# Shaping a nanobody against an XRE family regulator

The target is a bacterial transcriptional regulator of the XRE family, possibly just one domain of it.

Target sequence: MSRPRIPVDTAKARALGETLREFRKELGLSQEEYAFRCGLDRTYVSGVERGVRNPTFQVICRFAATLDVNLESFFRQVDSRLDS

Starting nanobody: QVQLQESGGGLVQAGGSLRLSCTYSGQISDTYIFGWFRQAPGKERETVATILVKLGVTQYADAVKGRFTISRDNAKDTVYLEMNSLKPEDTAVYYCASGRGGGTLRKVLNWGQGTQVTVSS

Here is the predicted structure of the unmutated complex.
């Protein structure tokens, strides 16, 4: 018996990925350096930034913690990219 | 090598407002974040608010959320802390800081001299 699937929200996946990329770039980190700090593969980080991977909540928490940004601030930036 | 100078401190009654200014100069190429910290007598210095240089993302200590606003005017090379609804508990020396370390300014590279804010009951 398969689990119900929730449709992928591509707009939100892209907003999340763009947010992550801009925070990473502001900190002066390559994808490789950031992935290392998060304990993830560079290819995974690249996929999230491009909006082609849907990270779990725990991974999102790790992203925000590594940026030293609380979740409220992180998701305000995500929302700002959805309002355009 | 960033030089920071605070101004705007003073004495204010509870419920009042004050705006602190921090003028920065020098080479800011290694500066990713500005922040305001405060230290009350006998207490440790604590973060009040931070602002990222490029994205403008702000973060606040819980004790000041909704009452304080950090902002940056790039044209004037100044970071502000607008303080409203001031309480006696806000009495402290307020310090401007710059550096890096993500959104909480974990690596302070430069401190200002501090400006006293006193809130009378």
């Amino acid at each position: 018996m398969s689990r119900p699937r929730i449709p992928v929200d591509t707009a939100k996946a892209r907003a999340l990925g763009e947010t992550l990329r801009e925070f990473r770039k502001e900190l002066g980190l390559s994808q490789e350096e950031y992935a290392f700090r998060c304990g993830l593969d560079r290819t995974y980080v690249s996929g999230v930034e491009r909006g082609v991977r849907n990270p779990t909540f725990q991974v999102i928490c790790r992203f925000a913690a590594t940026l030293d940004v609380n979740l409220e601030s992180f998701f305000r930036q995500v929302d700002s990219r959805l309002d355009s | 090598q960033v030089q920071l100078q605070e101004s705007g401190g003073g004495l204010v009654q509870a419920g009042g407002s004050l705006r602190l200014s921090c003028t920065y100069s020098g080479q800011i190429s290694d500066t990713y974040i500005f922040g305001w910290f405060r230290q009350a007598p006998g207490k440790e210095r604590e973060t009040v608010a931070t602002i990222l240089v490029k994205l403008g993302v702000t973060q606040y200590a819980d004790a000041v959320k909704g009452r304080f606003t950090i902002s940056r005017d790039n044209a004037k090379d100044t970071v502000y802390l607008e303080m409203n609804s001031l309480k006696p508990e806000d009495t402290a020396v307020y310090y401007c800081a710059s550096g890096r370390g993500g959104g909480t300014l974990r690596k302070v590279l430069n401190w200002g001299q501090g400006t006293q804010v006193t809130v009378s009951s």

The site spans helical residues Glu22, Phe23, Glu26, Leu27, Arg37, Ala65, Thr66, Leu67, Glu72, Ser73 and Gln77, and loop residues Leu29, Asp68, Val69 and Asn70. Numbering is sequential along each chain and follows no antibody scheme.

Nothing was measured in a lab: all structures and outcomes are computed predictions. The starting nanobody, our first lead, has no reliable placement on the target.

## Step 1

For L55M/G99K/G102L, predicted affinity goes up. A defined complex appears, with CDR2's Met55 lying against the target's Glu22, Phe23, Glu26 and Gln77 and hydrogen bonding to Glu26 through the backbone. In CDR3, Lys99 forms a salt bridge with target Asp68, while Leu102 brushes target Leu27, Gly28 and Arg37. Flexible methionine plausibly suits this partly greasy surface, though any of the mutations could be responsible. This becomes the current lead.

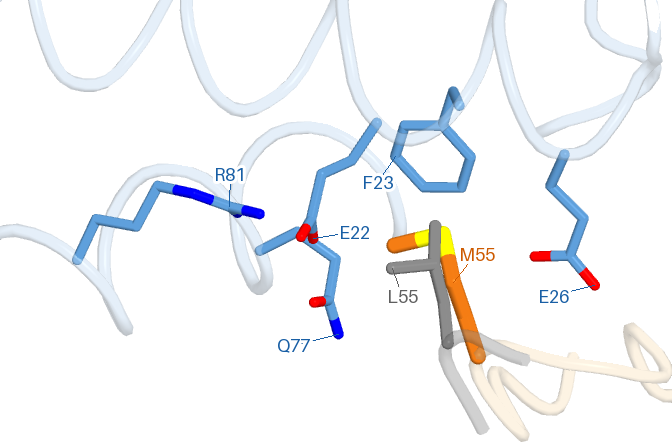
L55M beside target Glu22, Phe23, Glu26 and Gln77, with the old side chain gray, the new one orange and target residues blue. The close-ups each come from a single predicted structure, whose polar contacts are dashed; the description keeps to bonds found in a majority of the models.

## Step 2

Under K99G/L102S/T104S, interaction with the target is predicted to be strongly disfavoured. CDR3 gives up the lysine that paired with target Asp68 and trims two residues that grazed target Arg37. The nanobody can no longer be placed reliably, suggesting that Met55 needs support from CDR3.

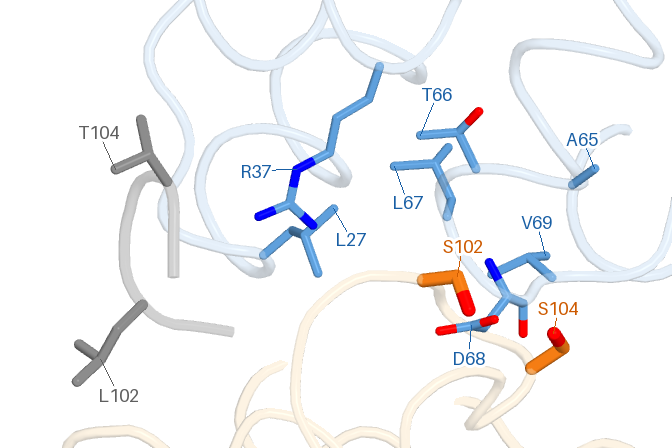
L102S and T104S, laid onto the lead's pose, near target Leu27, Arg37 and Asp68.

## Step 3

My read on K54R/G56P/G103D/T104V is a predicted gain in affinity. Thr104 only skimmed the target's Arg37, whereas Val104 rests against its Leu27, Leu67 and Asp68; replacing a hydroxyl with a methyl plausibly suits those leucines. Asp103 gives up glycine's faint touch on target Arg37.

In CDR2, Pro56 adds a backbone hydrogen bond to target Gln77, and Gln59 gains a hydrogen bond to target Ser73. Arg54 stays against target Glu26, although Leu52's contact there and the backbone bonds from positions 53 to 55 disappear. All four mutations carry forward.

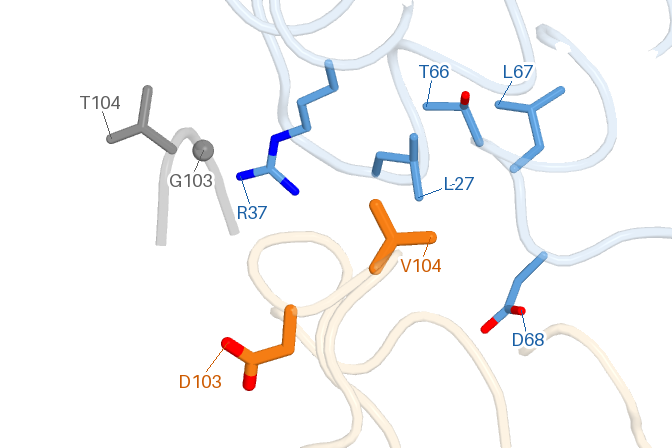
T104V and G103D near target Leu27, Arg37, Leu67 and Asp68, with the old binder laid onto the new pose.

## Step 4

With Y32M/R54Y/K99H/L102A, predicted affinity falls sharply, and no dependable complex remains. In the current lead, CDR1's Tyr32 lies against target Glu26, Leu27 and Leu67 and hydrogen bonds to Leu67's backbone. Methionine has neither its ring nor its hydroxyl. The variant also removes positive charges beside target Glu26 and Asp68 and shortens Leu102, whose backbone bonds to target Arg37, so the causes are entangled.

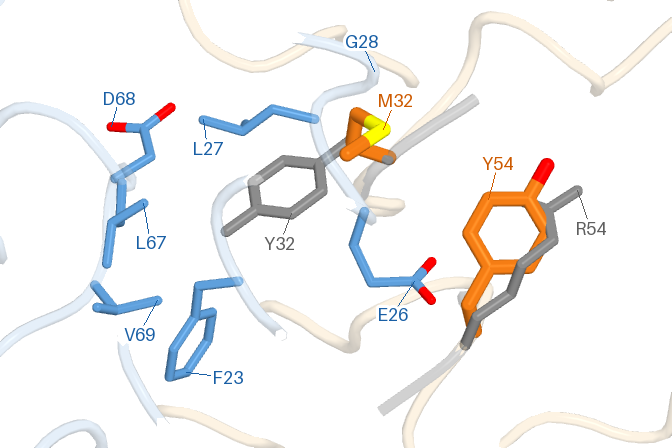
Y32M and R54Y, laid onto the lead's pose, near target Phe23, Glu26, Leu27 and Leu67.

## Step 5

Under Y32V/K99N/V104W/L105Y, binding is expected to be much weaker. The nanobody's position becomes uncertain. Val32 cannot supply tyrosine's hydrogen bond, and neutral Asn99 cannot form a salt bridge. Large rings may also crowd the spaces where Val104 met the target's leucines and Leu105 met its Arg37 and Thr66.

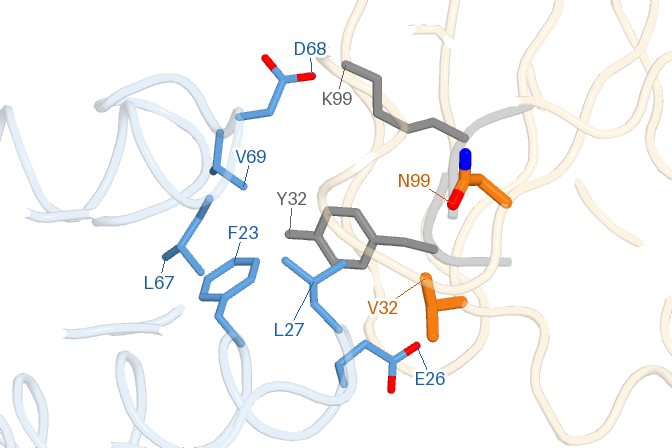
Y32V and K99N near target Glu26, Leu27, Leu67 and Asp68.

## Step 6

I read Y32N/G101P/L102G/V104T as a large predicted loss, with no trustworthy binding geometry. Asn32 is polar but probably too short to stand in for tyrosine, and Thr104 returns a hydroxyl to the target's leucine patch. Proline at 101 and glycine at 102 may also reshape CDR3 where it approaches target Arg37.

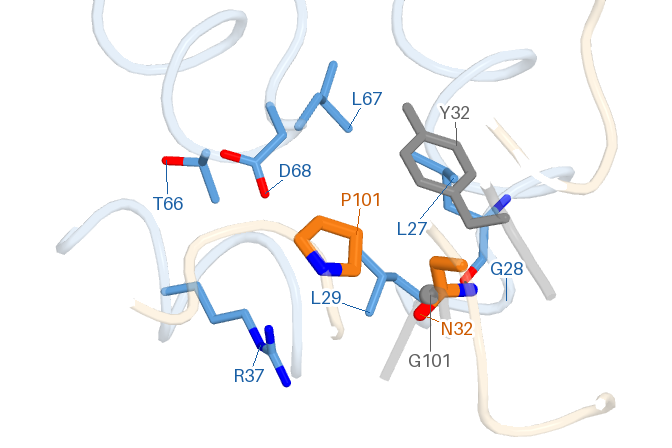
Y32N and G101P near target Leu27, Arg37 and Leu67.

## Step 7

For P56R/K99L/L102F/V104T, predicted affinity drops steeply. Tyr32 is untouched, yet the complex is no longer well defined, so that residue is not sufficient. The variant replaces the proline whose backbone bonded to target Gln77, removes the charge facing target Asp68, enlarges position 102 and makes 104 more polar. Any of these could contribute.

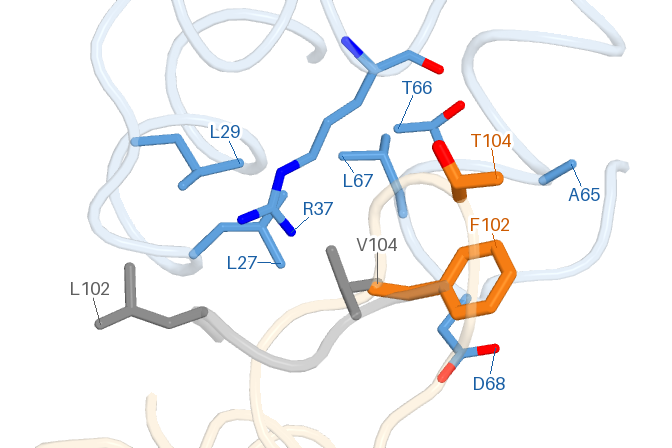
L102F and V104T, laid onto the lead's pose, near target Leu27, Arg37 and Leu67.

## Step 8

Under Y32H/K99Y/L105I, the modelled interaction is heavily disfavoured and has no settled arrangement. Histidine keeps a ring at 32 but may not reach the backbone of target Leu67. Tyr99 lacks lysine's charge, and Ile105 branches closer to the backbone than leucine, which could alter the fit against target Arg37 and Thr66.

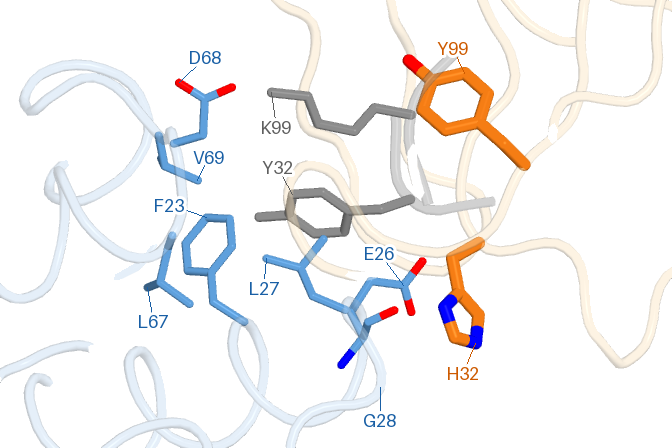
Y32H and K99Y near target Glu26, Leu27, Leu67 and Asp68.

## Step 9

Y32W/P56E/Q59Y/V104W reads as a major loss in predicted affinity, without a credible docking position. In the current lead, Gln59 hydrogen bonds to the backbone of target Asp68 and Asn70, bonds to Asn70 and Ser73, and lies against Val69 and Ser73. Tyrosine is unlikely to reproduce that amide's network. The tryptophans may be too bulky, and Glu56 adds negative charge near an already acidic site.

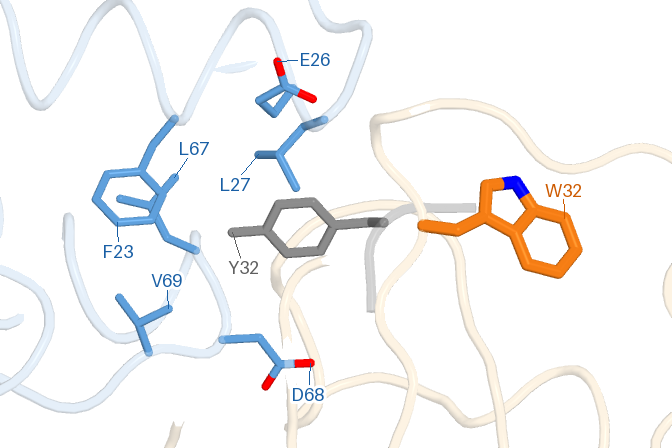
Y32W, laid onto the lead's pose, near target Glu26, Leu27 and Leu67.

## Step 10

With Y32T/V57G/L102Q/L105W, computed affinity is far lower, and the nanobody finds no clear footing. Gly57 removes the CDR2 side chain that sat against target Phe23 and Gln77. Thr32 has a hydroxyl, but on a much shorter side chain than tyrosine's. Both CDR3 leucines near target Arg37 change too, so no single cause stands out.

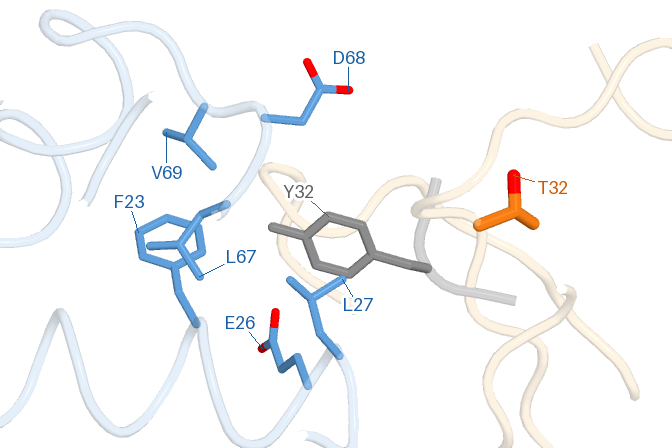
Y32T near target Phe23, Glu26, Leu27 and Leu67.

## Step 11

Under Y32Q/P56Q/V104I/L105I, binding is predicted to be strongly disfavoured. Here a modelled complex survives to show what is lost. Of tyrosine's partners on the target, Gln32 keeps only Leu27. Gln56 and Ile104 make no lasting contact, Ile105 keeps target Arg37 but loses Thr66, and Leu102's backbone bond disappears.

Binder residues 52 to 54 regain contacts with target Glu26, which evidently do not compensate. Even conservative aliphatic swaps may disturb the fit, though their effect is not isolated.

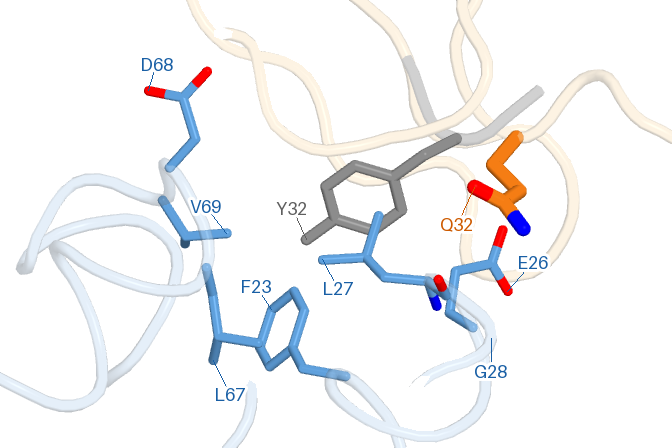
Y32Q near target Glu26, Leu27 and Leu67.

## Step 12

My read on I28T/I33S/K107P/L109E is improved predicted affinity. None of the new residues, in CDR1 or CDR3, holds a contact with the target, and of the old ones only Ile33 grazed it, at Asp68. Lys99 even loses its salt bridge to that aspartate, so the bridge appears dispensable.

The changed contacts do not explain the gain; an indirect effect on loop shape is possible. This becomes the current lead, in which Arg54 forms a salt bridge with target Glu26 and Pro56 rests against target Gln77.

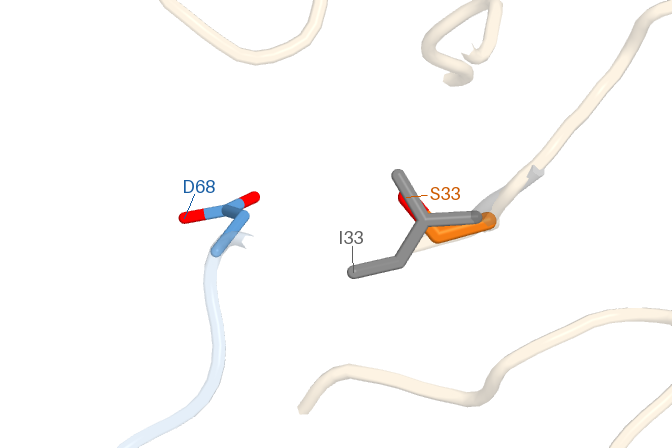
I33S near target Asp68.

## Step 13

For R54K/M55L/P56G/L102G, predicted affinity is sharply down. These mutations restore starting residues. Lys54 still touches target Glu26 but lacks arginine's salt bridge, Leu55 loses target Glu22, and Gly56 lets go of target Gln77. Gly102 merely brushes target Arg37, and Gln59 loses its bond to target Ser73.

Leu52's contact and CDR2's backbone bonds with target Glu26 return, as does Lys99's salt bridge. Regaining those interactions is clearly not enough.

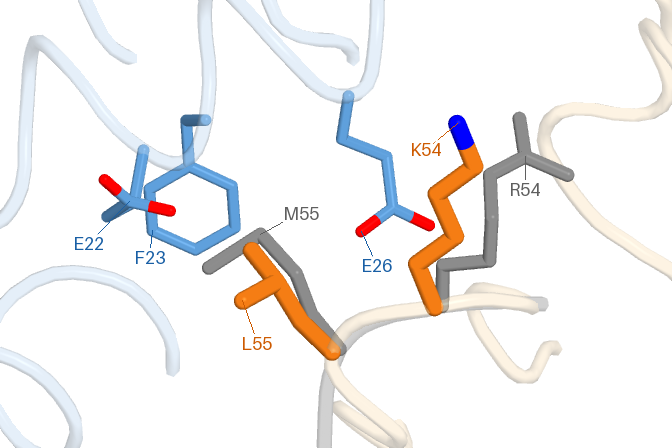
M55L and R54K near target Glu22, Phe23 and Glu26.

## Step 14

Under Y32L/V57T/T58S/L102I, the interaction is expected to suffer greatly, and its geometry becomes unreliable. Leu32 is hydrophobic but cannot offer a side-chain hydrogen bond to target Leu67. Thr57 puts a hydroxyl beside target Phe23. The swaps at 58, which grazed target Ser73, and at 102 look milder, but cannot be judged separately.

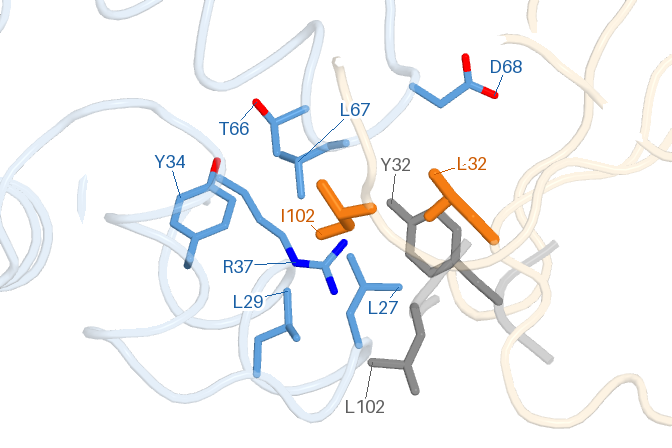
Y32L and L102I near target Leu27, Arg37 and Leu67.

## Step 15

I read Y32L/R54P/P56Y/L102V as a severe predicted loss, leaving no convincing complex. Tyrosine's hydroxyl is gone again, and Pro54 cannot form a salt bridge with target Glu26. Moving proline from 56 to 54 may bend CDR2 differently, while Val102 could shift the backbone that bonds to target Arg37.

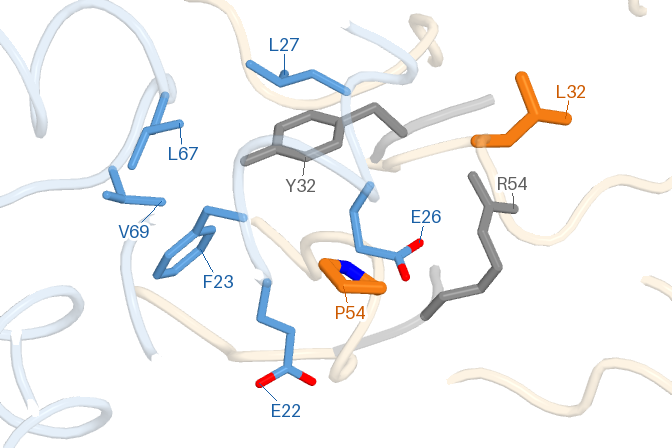
R54P and Y32L, laid onto the lead's pose, near target Glu26, Leu27 and Leu67.

## Step 16

With Q59H/G101Y/L102D, modelled affinity plunges, and the nanobody has no definite position. Histidine can hydrogen bond, but probably not with the geometry glutamine offers target Asp68, Asn70 and Ser73. Tyr101 adds bulk where glycine skimmed target Leu27 and Arg37. Asp102 might seem a natural partner for that arginine, yet it does not rescue this combination.

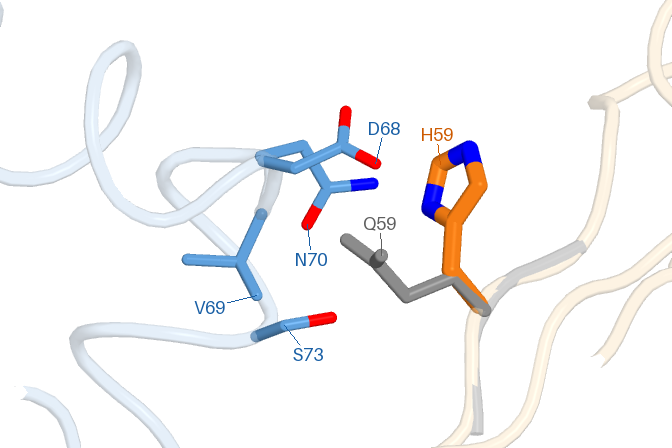
Q59H, laid onto the lead's pose, near target Asp68, Val69, Asn70 and Ser73.

## Step 17

Under V57F/Q59L/G101V, binding is predicted to be much poorer, with no secure placement. Leu59 roughly matches glutamine in size but makes no side-chain hydrogen bonds. Phe57 may overfill valine's space beside target Phe23 and Gln77, and Val101 may restrict a bend in CDR3.

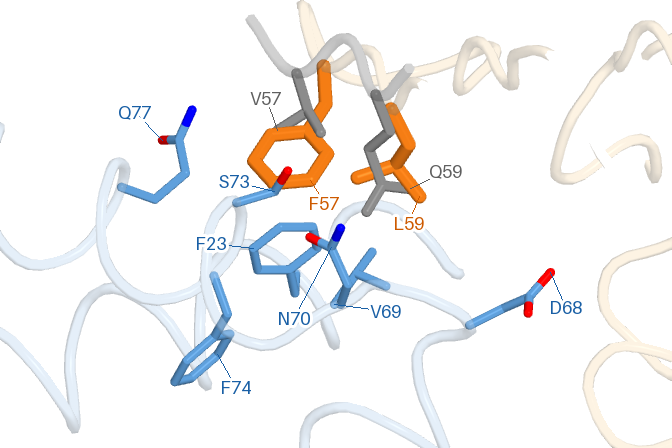
Q59L and V57F near target Phe23, Asn70, Ser73 and Gln77.

## Step 18

My read on P56H/T58S/G101A/L102Q is a plain loss in predicted affinity, though a complex persists. His56 loses target Gln77, and neighbouring Val57 slips off target Phe23. Gln102 only grazes target Arg37, without the backbone bond, while Ser58 skims target Ser73 as threonine did.

Ala101 settles against target Leu27, Val104 gains target Leu67, and Lys99's bridge returns. These gains apparently count for less than the losses.

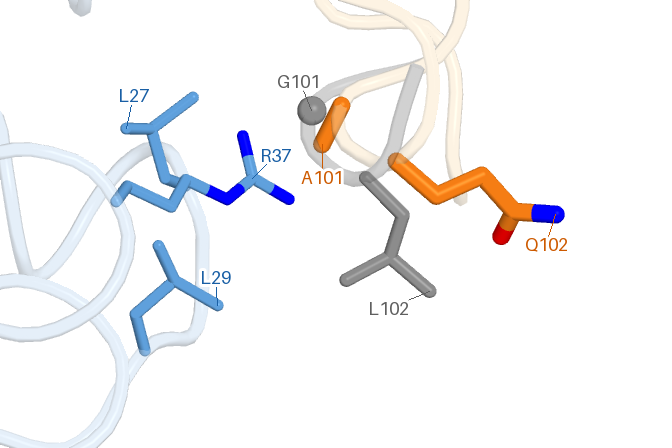
G101A and L102Q near target Leu27, Leu29 and Arg37.

## Step 19

For Y32G/L52G/V57I/T58V, predicted affinity is far lower, and the pose is unresolved. The glycines remove Tyr32's contacts and Leu52's side chain, which lay against target Phe23. Ile57 adds bulk beside the same ring, and Val58 loses a hydroxyl near target Ser73, but the larger deletions may mask any effect of theirs.

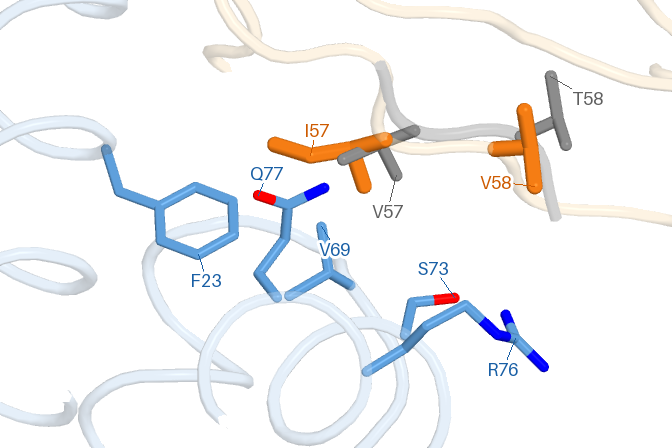
V57I and T58V near target Phe23, Ser73 and Gln77.

## The best design

The best design comes from step 12 and includes the mutations of steps 1 and 3. It is predicted to bind far better than the start, with a confidently modelled interface.

Final sequence: QVQLQESGGGLVQAGGSLRLSCTYSGQTSDTYSFGWFRQAPGKERETVATILVRMPVTQYADAVKGRFTISRDNAKDTVYLEMNSLKPEDTAVYYCASKRGLDVLRPVENWGQGTQVTVSS

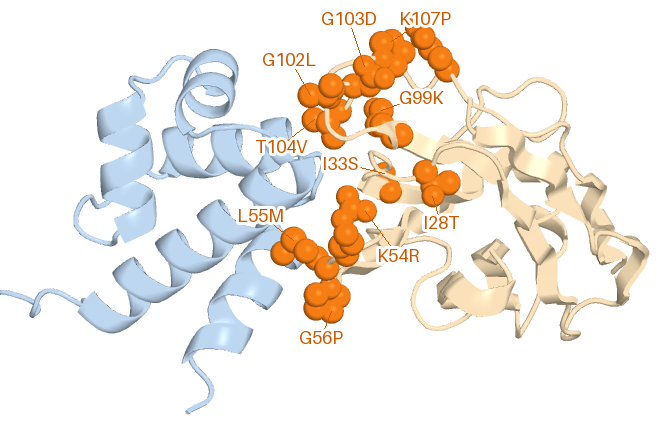
The final complex, with the target pale blue, the binder pale orange and side chains that differ from the start as orange spheres.

## What this target wants

The predictions favor a binder that covers the target's Phe23, Leu27 and Leu67 and satisfies the polar groups around them. Tyr32 supplies both a ring and a hydrogen bond to target Leu67's backbone, while Gln59's amide suits the target's Asp68 to Ser73 stretch. Every variant replacing either fares far worse in prediction, although always with other mutations present.

In CDR2, the models favor hydrophobic Leu52, Met55 and Val57 around target Phe23, Pro56 against Gln77, and positively charged Arg54 at Glu26. Framework Lys65 adds a salt bridge to target Glu72. In CDR3, they favor modest aliphatic side chains: Val104 against target Leu27 and Asp68, Leu105 against Arg37 and Thr66, and Leu102, whose backbone bonds to Arg37.

The predictions argue against large aromatics at binder positions 57, 101, 104 and 105, and against stripping interface side chains to glycine. They also give little reason to chase Lys99's salt bridge or CDR2's backbone bonds to target Glu26, since the best design does without both.